Redesigning a minibinder against methylglyoxal synthase

The starting design is an 89-residue minibinder that lays its first and third helices against a helical face of methylglyoxal synthase from Clostridia, while its second helix and an acidic loop reach along one side. All structures and changes in binding described here come from computation, not experiment.

Target sequence: MNVGLVAHDAKKMLMQNLCIAYQDILRKHTLYATATTGKVIEEVTNLSIHKFQVGHFGGMHQIGALIQNNEIDLLIFLQDPDNKQRTQGFYDVLNLCDKHNIPCATNLPTAEALIMALDRGDLDWREMYK

Starting binder: SERIRRIRRRAFRLIIQLDEKFGKEYYYYYYDDFDDPPPKPKPKPTPEIKKVLEVNYEIQKFLRSLNEGDDEDYEAELEYLEELVASLQ

Predicted starting complex, target first:
Amino acid sequence: MNVGLVAHDAKKMLMQNLCIAYQDILRKHTLYATATTGKVIEEVTNLSIHKFQVGHFGGMHQIGALIQNNEIDLLIFLQDPDNKQRTQGFYDVLNLCDKHNIPCATNLPTAEALIMALDRGDLDWREMYK
Amino acid sequence: SERIRRIRRRAFRLIIQLDEKFGKEYYYYYYDDFDDPPPKPKPKPTPEIKKVLEVNYEIQKFLRSLNEGDDEDYEAELEYLEELVASLQ
Repeated sequence: MNVGLVAHDAKKMLMQNLCIAYQDILRKHTLYATATTGKVIEEVTNLSIHKFQVGHFGGMHQIGALIQNNEIDLLIFLQDPDNKQRTQGFYDVLNLCDKHNIPCATNLPTAEALIMALDRGDLDWREMYK
Repeated sequence: SERIRRIRRRAFRLIIQLDEKFGKEYYYYYYDDFDDPPPKPKPKPTPEIKKVLEVNYEIQKFLRSLNEGDDEDYEAELEYLEELVASLQ
């Protein structure tokens, strides 16, 4: 399964702790992250992560392209609800997930539930329906 | 196992407590790489933030030990971590 990992700045420590706790599950899958989110995960885990580049297209555009092409199967996007500067980009990604019926977690409890569902095979229906 | 899953959820409660209380004012900034603006400056940690980071590091060590499946008294270590979090302002 292809898993996208994204965290706003205030949530990057939560992302680190989530990935530490579930790294044995996550390592079984293909992981994508924005450049800085991927770097902070790699600081605390041995996970192999496809990191998007900053600058030219930005990480949001690159992960958004994978979502729009239905190439992401689960998105974990730990958003900062008080970061008004980043709110529109977050909602644009959610809209893309909804267009493709991609499971999306935006907080730690939901991320834990979906990672457990991923490990149980509860998300394998995506491979059947594209 | 069920025991390990319950212990992990208690550890996640501590992480959520740290985020709710200190996430916006006491965690250091990372910049987002979604847009091409200059990143926020990295703040200098106050003594209070340093304590939060140290407690978080202890929680991270605990989470790693759960994954390794070591034969440890996880409940006693978790009670210690709960006391550390409670000692924060």

On the binder's first helix, Phe12 sits among target Leu18, Ala21, Tyr22, Leu108 and Glu112, and Asp19 forms a salt bridge with target Lys11. Lys24, on the second helix, pairs with target Asp80 and Asp82. From the third helix, Asn56, Gln60, Leu63, Arg64 and Asn67 cover the region around target Asn17 and Ile20. Each variant introduces mutations into the best binder so far, the incumbent, and is compared with it.

The first variant combines D19E and Y30F, and it ranks worse. Glu19 preserves the salt bridge to target Lys11, while Phe30 moves in against target Lys12 and Val40. No obvious contact is lost, so the interface offers little explanation.

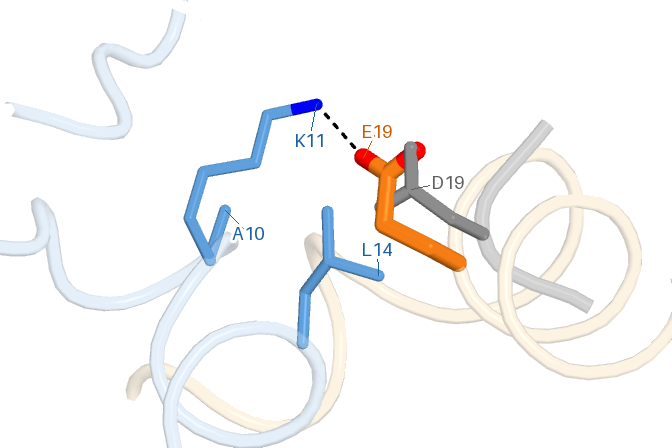
D19E beside target Ala10, Lys11 and Leu14, with the old side chain gray, the new one orange and target residues blue. The close-ups each come from a single predicted structure, whose polar contacts are dashed; the text goes by what most predictions agree on, which may be fewer bonds.

With R9Y, F34E and L63E, the modelled interaction gets weaker. Tyr9 gives up the salt bridge to target Glu112, and Glu34 trades contacts with target His8, Met60 and Phe77 for His61. Glu63 only grazes target Asn17 and Ala21, which leucine covered. Replacing two hydrophobic side chains with charges may be costly.

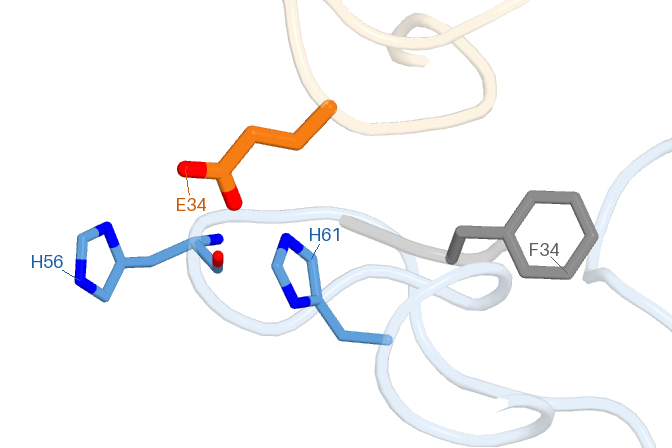
F34E near target His56 and His61, with the old binder overlaid on the new pose.

D32E and F34I leave the ranking about the same. Glu32 loses the salt bridges to target Lys12 and Arg86, but also escapes the like charge of target Asp9. Ile34 abandons the phenylalanine's contacts, suggesting that this loop contributes little overall.

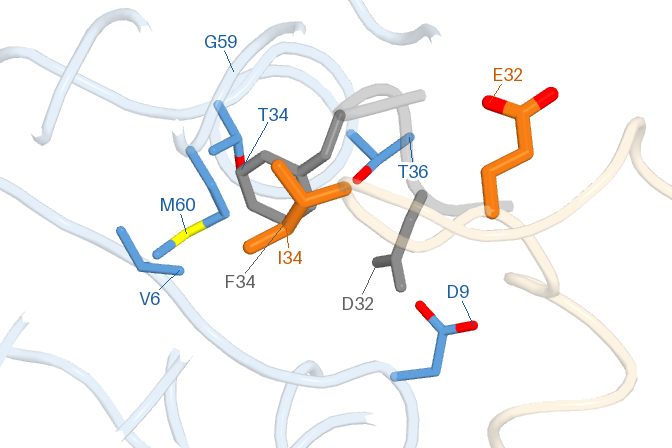
D32E and F34I near target Asp9, Thr34, Thr36 and Met60, with the old binder overlaid on the new pose.

A variant carrying I16R, Y31W and L63R ranks far worse. It cannot be placed reliably on the target, so its contacts are unknown. Ile16 lay against target Leu108 and Leu63 against target Ala21, and such nonpolar surfaces probably accommodate arginine poorly.

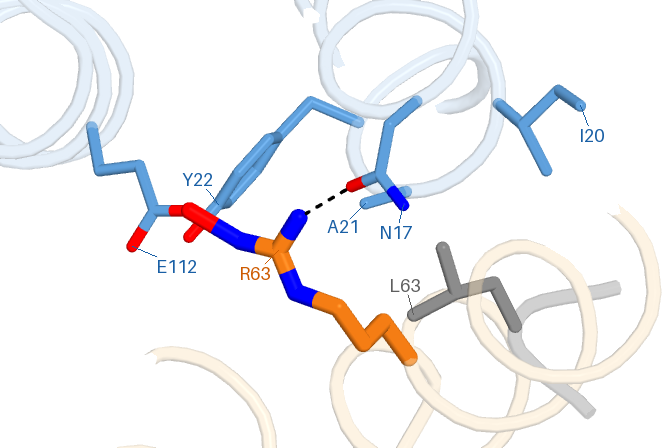
L63R with target Asn17, Ile20, Ala21, Tyr22 and Glu112.

Y31R with N67Y ranks worse. Arg31 stays peripheral, like the tyrosine before it. Tyr67 reaches target Gln23 and Asp24 but sacrifices the asparagine's hydrogen bond to the backbone of target Ile20. Binder Arg64 also loses its hydrogen bond and Lys24 its bridge to target Asp80, so the cost may be shared.

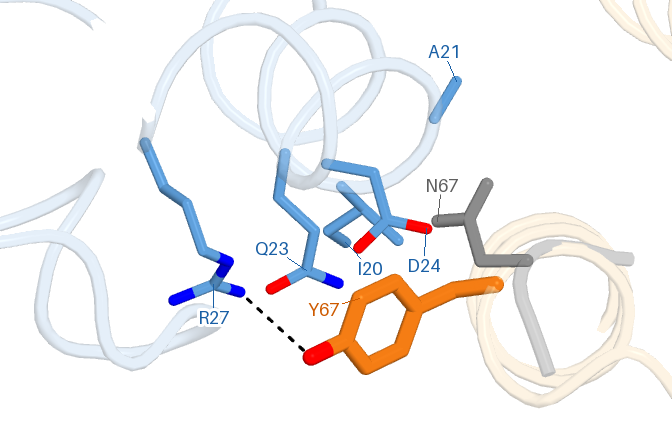
N67Y near target Ile20, Gln23 and Asp24.

Y27I and L63T make little difference to the ranking. Position 27 hardly engages the target with either side chain. Thr63 keeps contact with target Ala21 and exchanges Asn17 for Ile20, so a small, uncharged residue seems acceptable here.

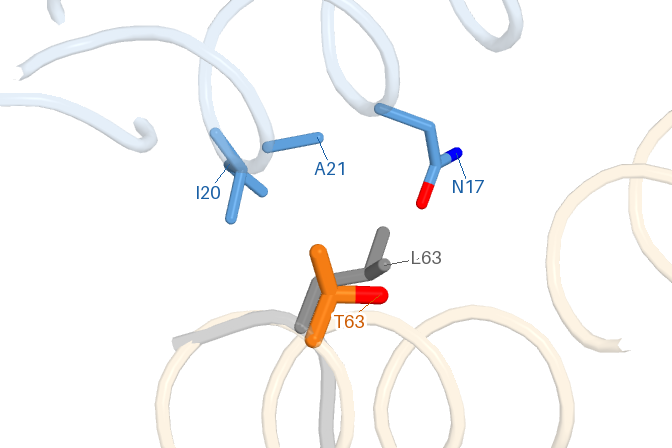
L63T facing target Asn17, Ile20 and Ala21.

When D19E is paired with Q60I, the modelled interaction weakens. The bridge to target Lys11 survives. Ile60 touches target Ile20 and Val44 but cannot hydrogen-bond to target Asn17. That bond also vanished in the preceding variant without a clear penalty, so its loss is an incomplete explanation.

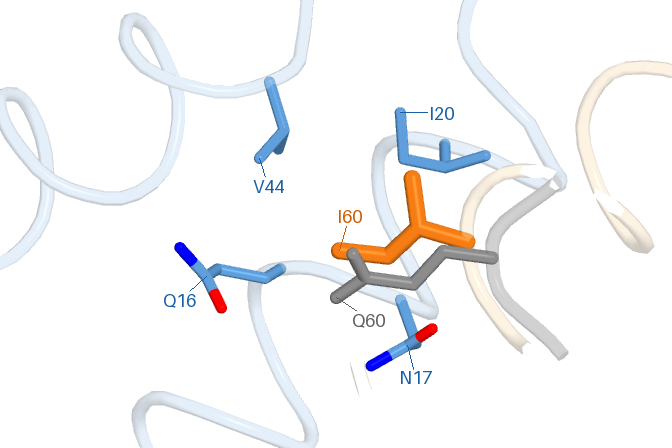
Q60I among target Gln16, Asn17, Ile20 and Val44.

Q60K and R64H together rank worse. His64 reproduces the arginine's contact with target Ile20 and its hydrogen bond to the backbone of target Val44. Lys60 spreads across target Gln16, Ile20 and Val44 and loses the bond to Asn17. A charge may be less suitable than an amide on this partly nonpolar patch.

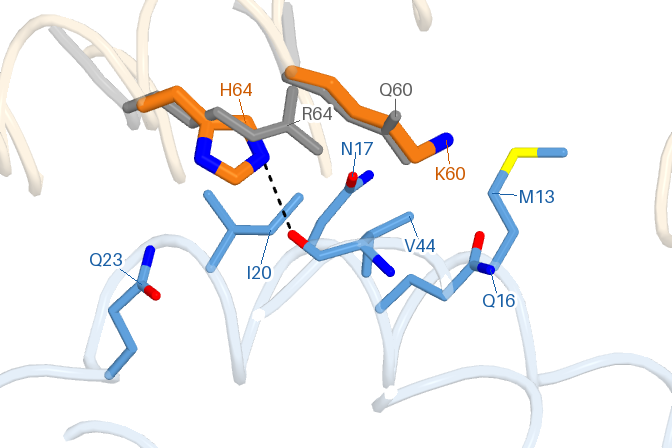
Q60K and R64H near target Gln16, Asn17, Ile20 and Val44.

The combination G23W, D36Y and N67Y ranks level with the incumbent. Trp23 gains contact with target Met13 as binder Asn56 loses it, and position 36 stays marginal. Tyr67 again forfeits the backbone hydrogen bond, which therefore appears dispensable in this setting.

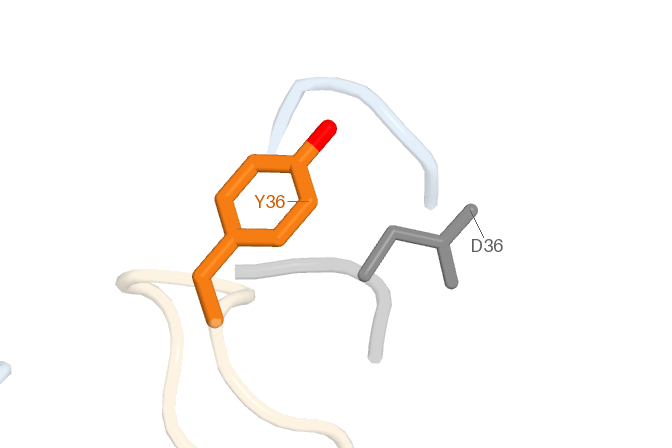
D36Y, with the old binder overlaid on the new pose and no target residue close enough to draw.

F12H, D32R and F34Y give a weaker modelled interaction. His12 hydrogen-bonds to target Glu112 but lets go of target Leu18, Ala21 and Tyr22, and the binder shifts. Arg32 and Tyr34 also lose their predecessors' loop contacts. Since similar losses were tolerated earlier, the polar ring in a largely hydrophobic pocket is the likelier cause.

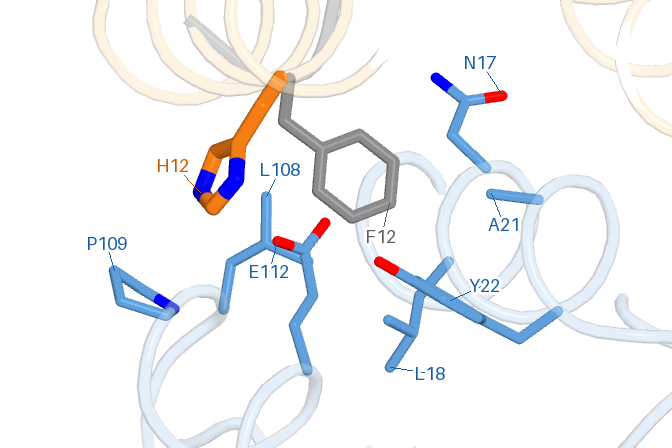
F12H among target Leu18, Ala21, Tyr22, Leu108 and Glu112.

With F12L, D19E and D36G, the modelled interaction gets stronger. Leu12 retains the pocket contacts except target Tyr22 and adds target Asn17, while binder Ile15 shifts toward target Met13. Glu19 keeps its salt bridge, and Gly36 removes a peripheral charge. Leucine may fit the pocket more comfortably, though no mutation is tested alone. This variant becomes the incumbent, and all three mutations carry forward.

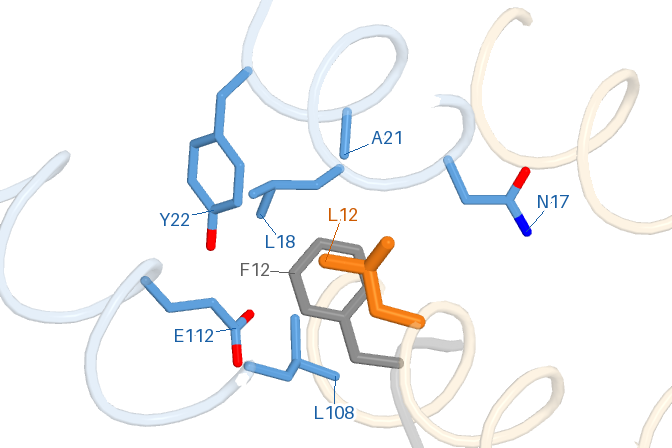
F12L among target Asn17, Leu18, Ala21, Tyr22, Leu108 and Glu112.

L12I, D32N and P37L rank far worse. Of the leucine's partners, Ile12 keeps only target Leu108. Asn32 loses the bridge to target Arg86, and Leu37 leaves target Gln85. Isoleucine is similarly hydrophobic but branches nearer the backbone, so its shape may keep it from filling the pocket.

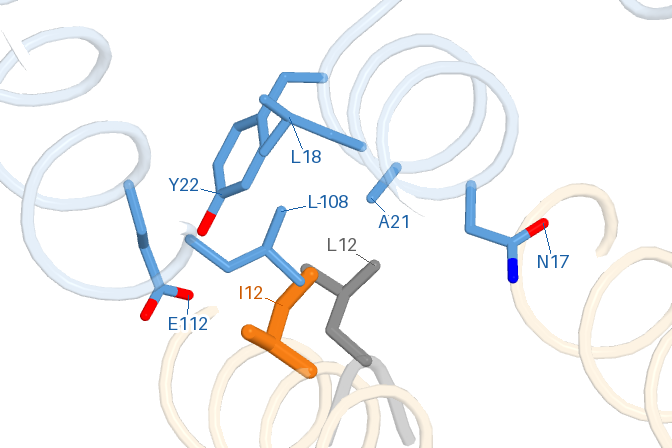
L12I with target Asn17, Leu18, Ala21, Leu108 and Glu112.

The variant with D33L, P37H and N67S ranks worse. Asp33 hydrogen-bonded to target Thr34, Thr36 and Thr37, whereas Leu33 merely rests against Thr36. His37 makes no lasting contact, and the shorter Ser67 misses the backbone of target Ile20. The combined loss of polar contacts may account for the decline.

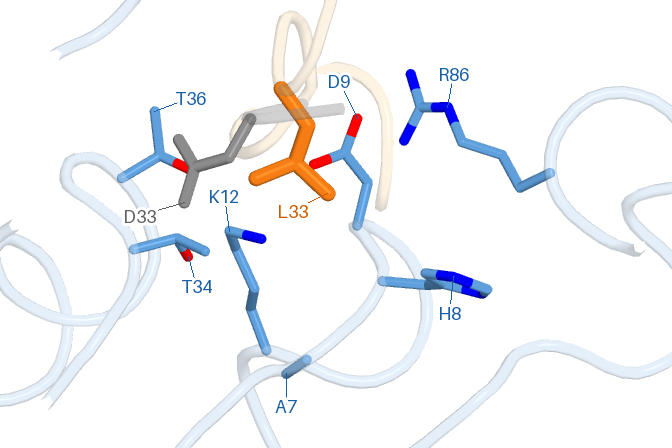
D33L near target Asp9, Lys12, Thr34 and Thr36.

K24R, Y27A and Q60R weaken the modelled interaction. Arg24 maintains the bridges to target Asp80 and Asp82, and Ala27 withdraws from target Asp9. Arg60 keeps the hydrogen bond to target Asn17 and adds one to Gln16. These contacts do not explain the result, but extra hydrogen bonding evidently guarantees no gain.

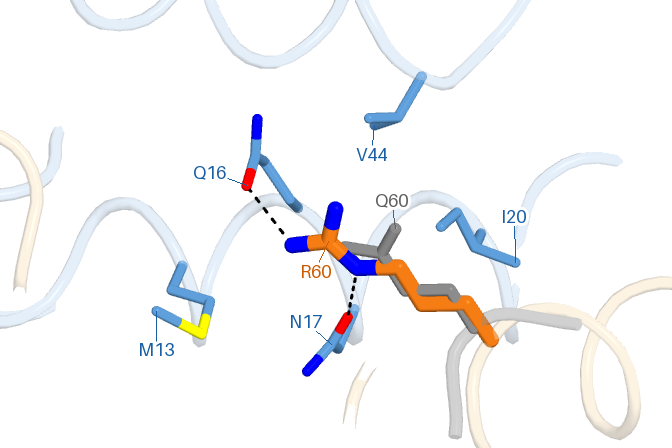
Q60R near target Gln16, Asn17, Ile20 and Val44.

Y30L with L63R ranks far worse, and no dependable binding arrangement emerges. Tyr30 was only at the fringe of the interface, whereas Leu63 lay against target Asn17. Both variants containing Arg63 behave this way, suggesting that the site cannot take a long, charged side chain.

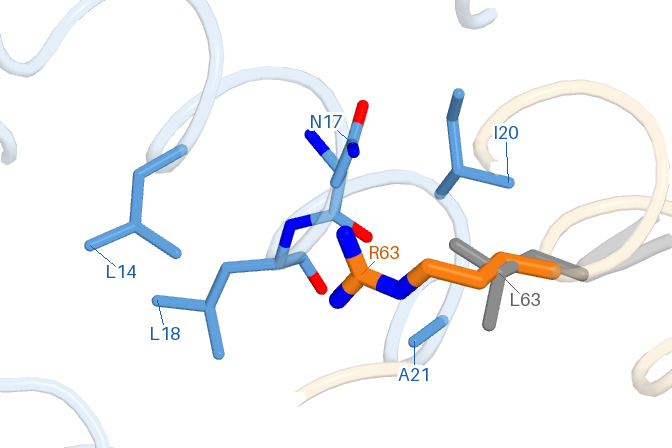
L63R near target Asn17, Ile20 and Ala21, with the variant overlaid on the earlier design's pose.

After R9K, Y31H and D32N, the ranking is essentially unchanged. Position 9 still only brushes target Glu112, His31 gains a backbone hydrogen bond with target Thr36, and Asn32 leaves the interface. Tolerance of D32N here points toward L12I or P37L as the source of the earlier large drop.

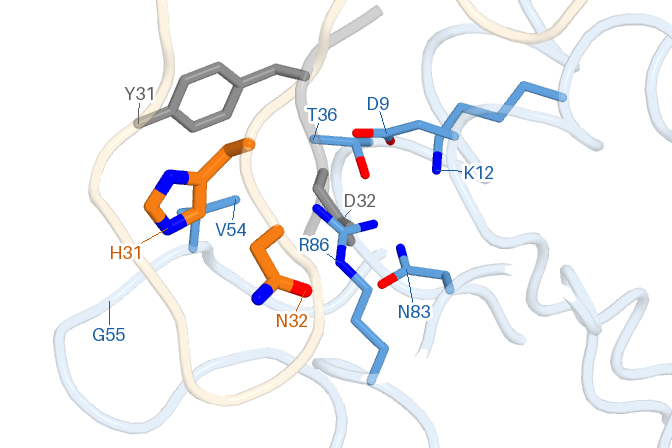
D32N and Y31H near target Asp9, Lys12, Thr36 and Arg86.

Y27A and Y30F together rank better. Ala27 gives up contact with target Asp9, and Phe30 has no steady partner. The gains lie on the first helix, where Arg5 meets target Met116, Ile15 regains target Asn17 and Leu18 reaches target Met13. Binder Asp32 loses both its bridge to target Arg86 and its proximity to target Asp9. Trimming the second helix may let the binder settle differently, although both mutations appeared earlier in poorer combinations. They carry forward in the new incumbent.

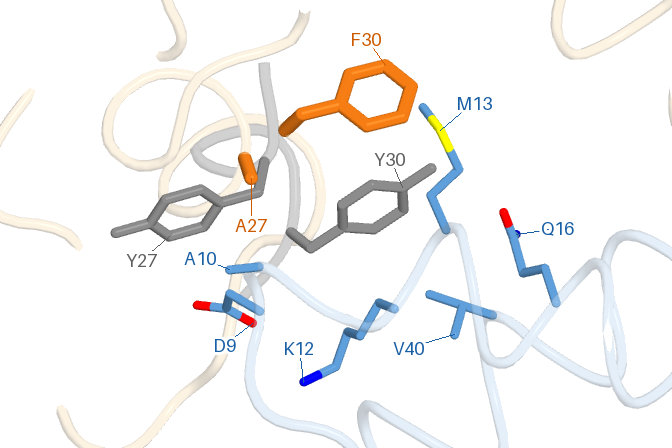
Y27A and Y30F near target Asp9, Ala10, Lys12 and Val40.

R9K with Y31D ranks about the same. Lys9 remains marginal. Asp31 replaces the tyrosine's contacts with target Asp9 and Val40 with a salt bridge to target Lys39 and a backbone hydrogen bond with target Lys12. Any benefit may be offset as binder Leu18 and Phe22 leave target Met13 and Lys24 loses its bridge to target Asp80.

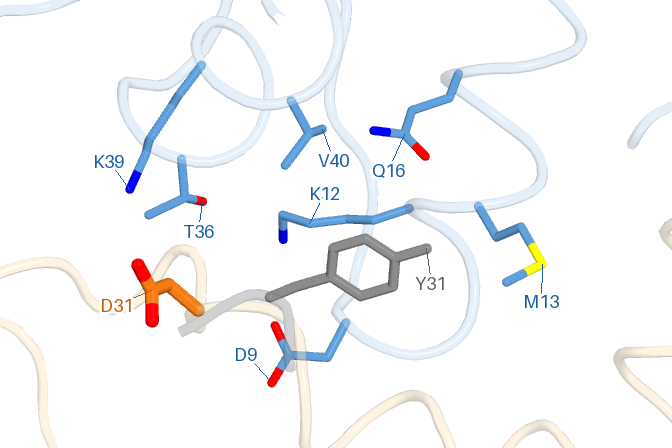
Y31D near target Lys12, Thr36, Lys39 and Val40.

With L12H, D35E and I59L, the modelled interaction gets far weaker. Positions 35 and 59 hardly touch the target before or after. His12 again hydrogen-bonds to target Glu112, but surrenders target Asn17, Leu18, Ala21 and Leu108. That bond seems a poor exchange for a filled pocket.

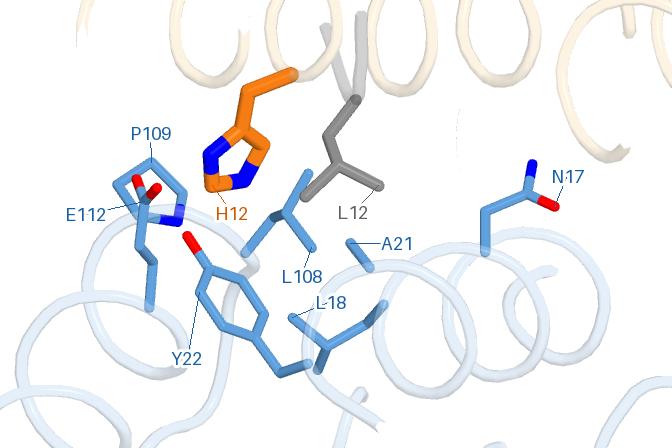
L12H with target Asn17, Leu18, Ala21, Leu108 and Glu112.

The best design overall carries F12L, D19E, Y27A, Y30F and D36G. It ranks far better than the starting design, and its interface is predicted with confidence.

Final binder: SERIRRIRRRALRLIIQLEEKFGKEYAYYFYDDFDGPPPKPKPKPTPEIKKVLEVNYEIQKFLRSLNEGDDEDYEAELEYLEELVASLQ

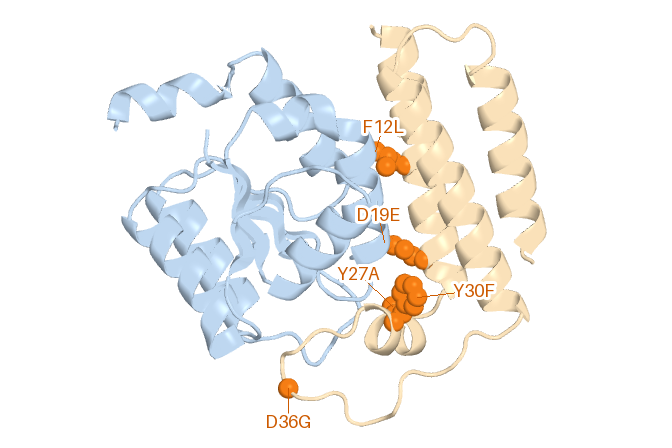
The final complex, with the target pale blue, the binder pale orange and side chains that differ from the start as orange spheres.

The predictions favor a hydrophobic side chain of suitable shape at binder position 12, in the pocket lined by target Leu18, Ala21 and Leu108. Leucine features in the best design and phenylalanine also occupies the site, while histidine and isoleucine appear only in poorer variants. Nearby, nonpolar binder residues at 15, 16, 18 and 22 cover target Met13, Leu14 and Leu108. Charged partners flank this core: binder Glu19 for target Lys11, Arg13 for target Glu112, and Lys24 for target Asp80 and Asp82.

On the third helix, the predictions favor uncharged leucine or threonine at 63 and glutamine at 60, with Asn56, Arg64 and Asn67 supplying hydrogen bonds. The acidic loop and position 31 accept more variety, and positions 27 and 30 need no strong contact. The changes to avoid are a charge at 63, especially arginine, and any substitution at 12 that leaves the pocket underfilled.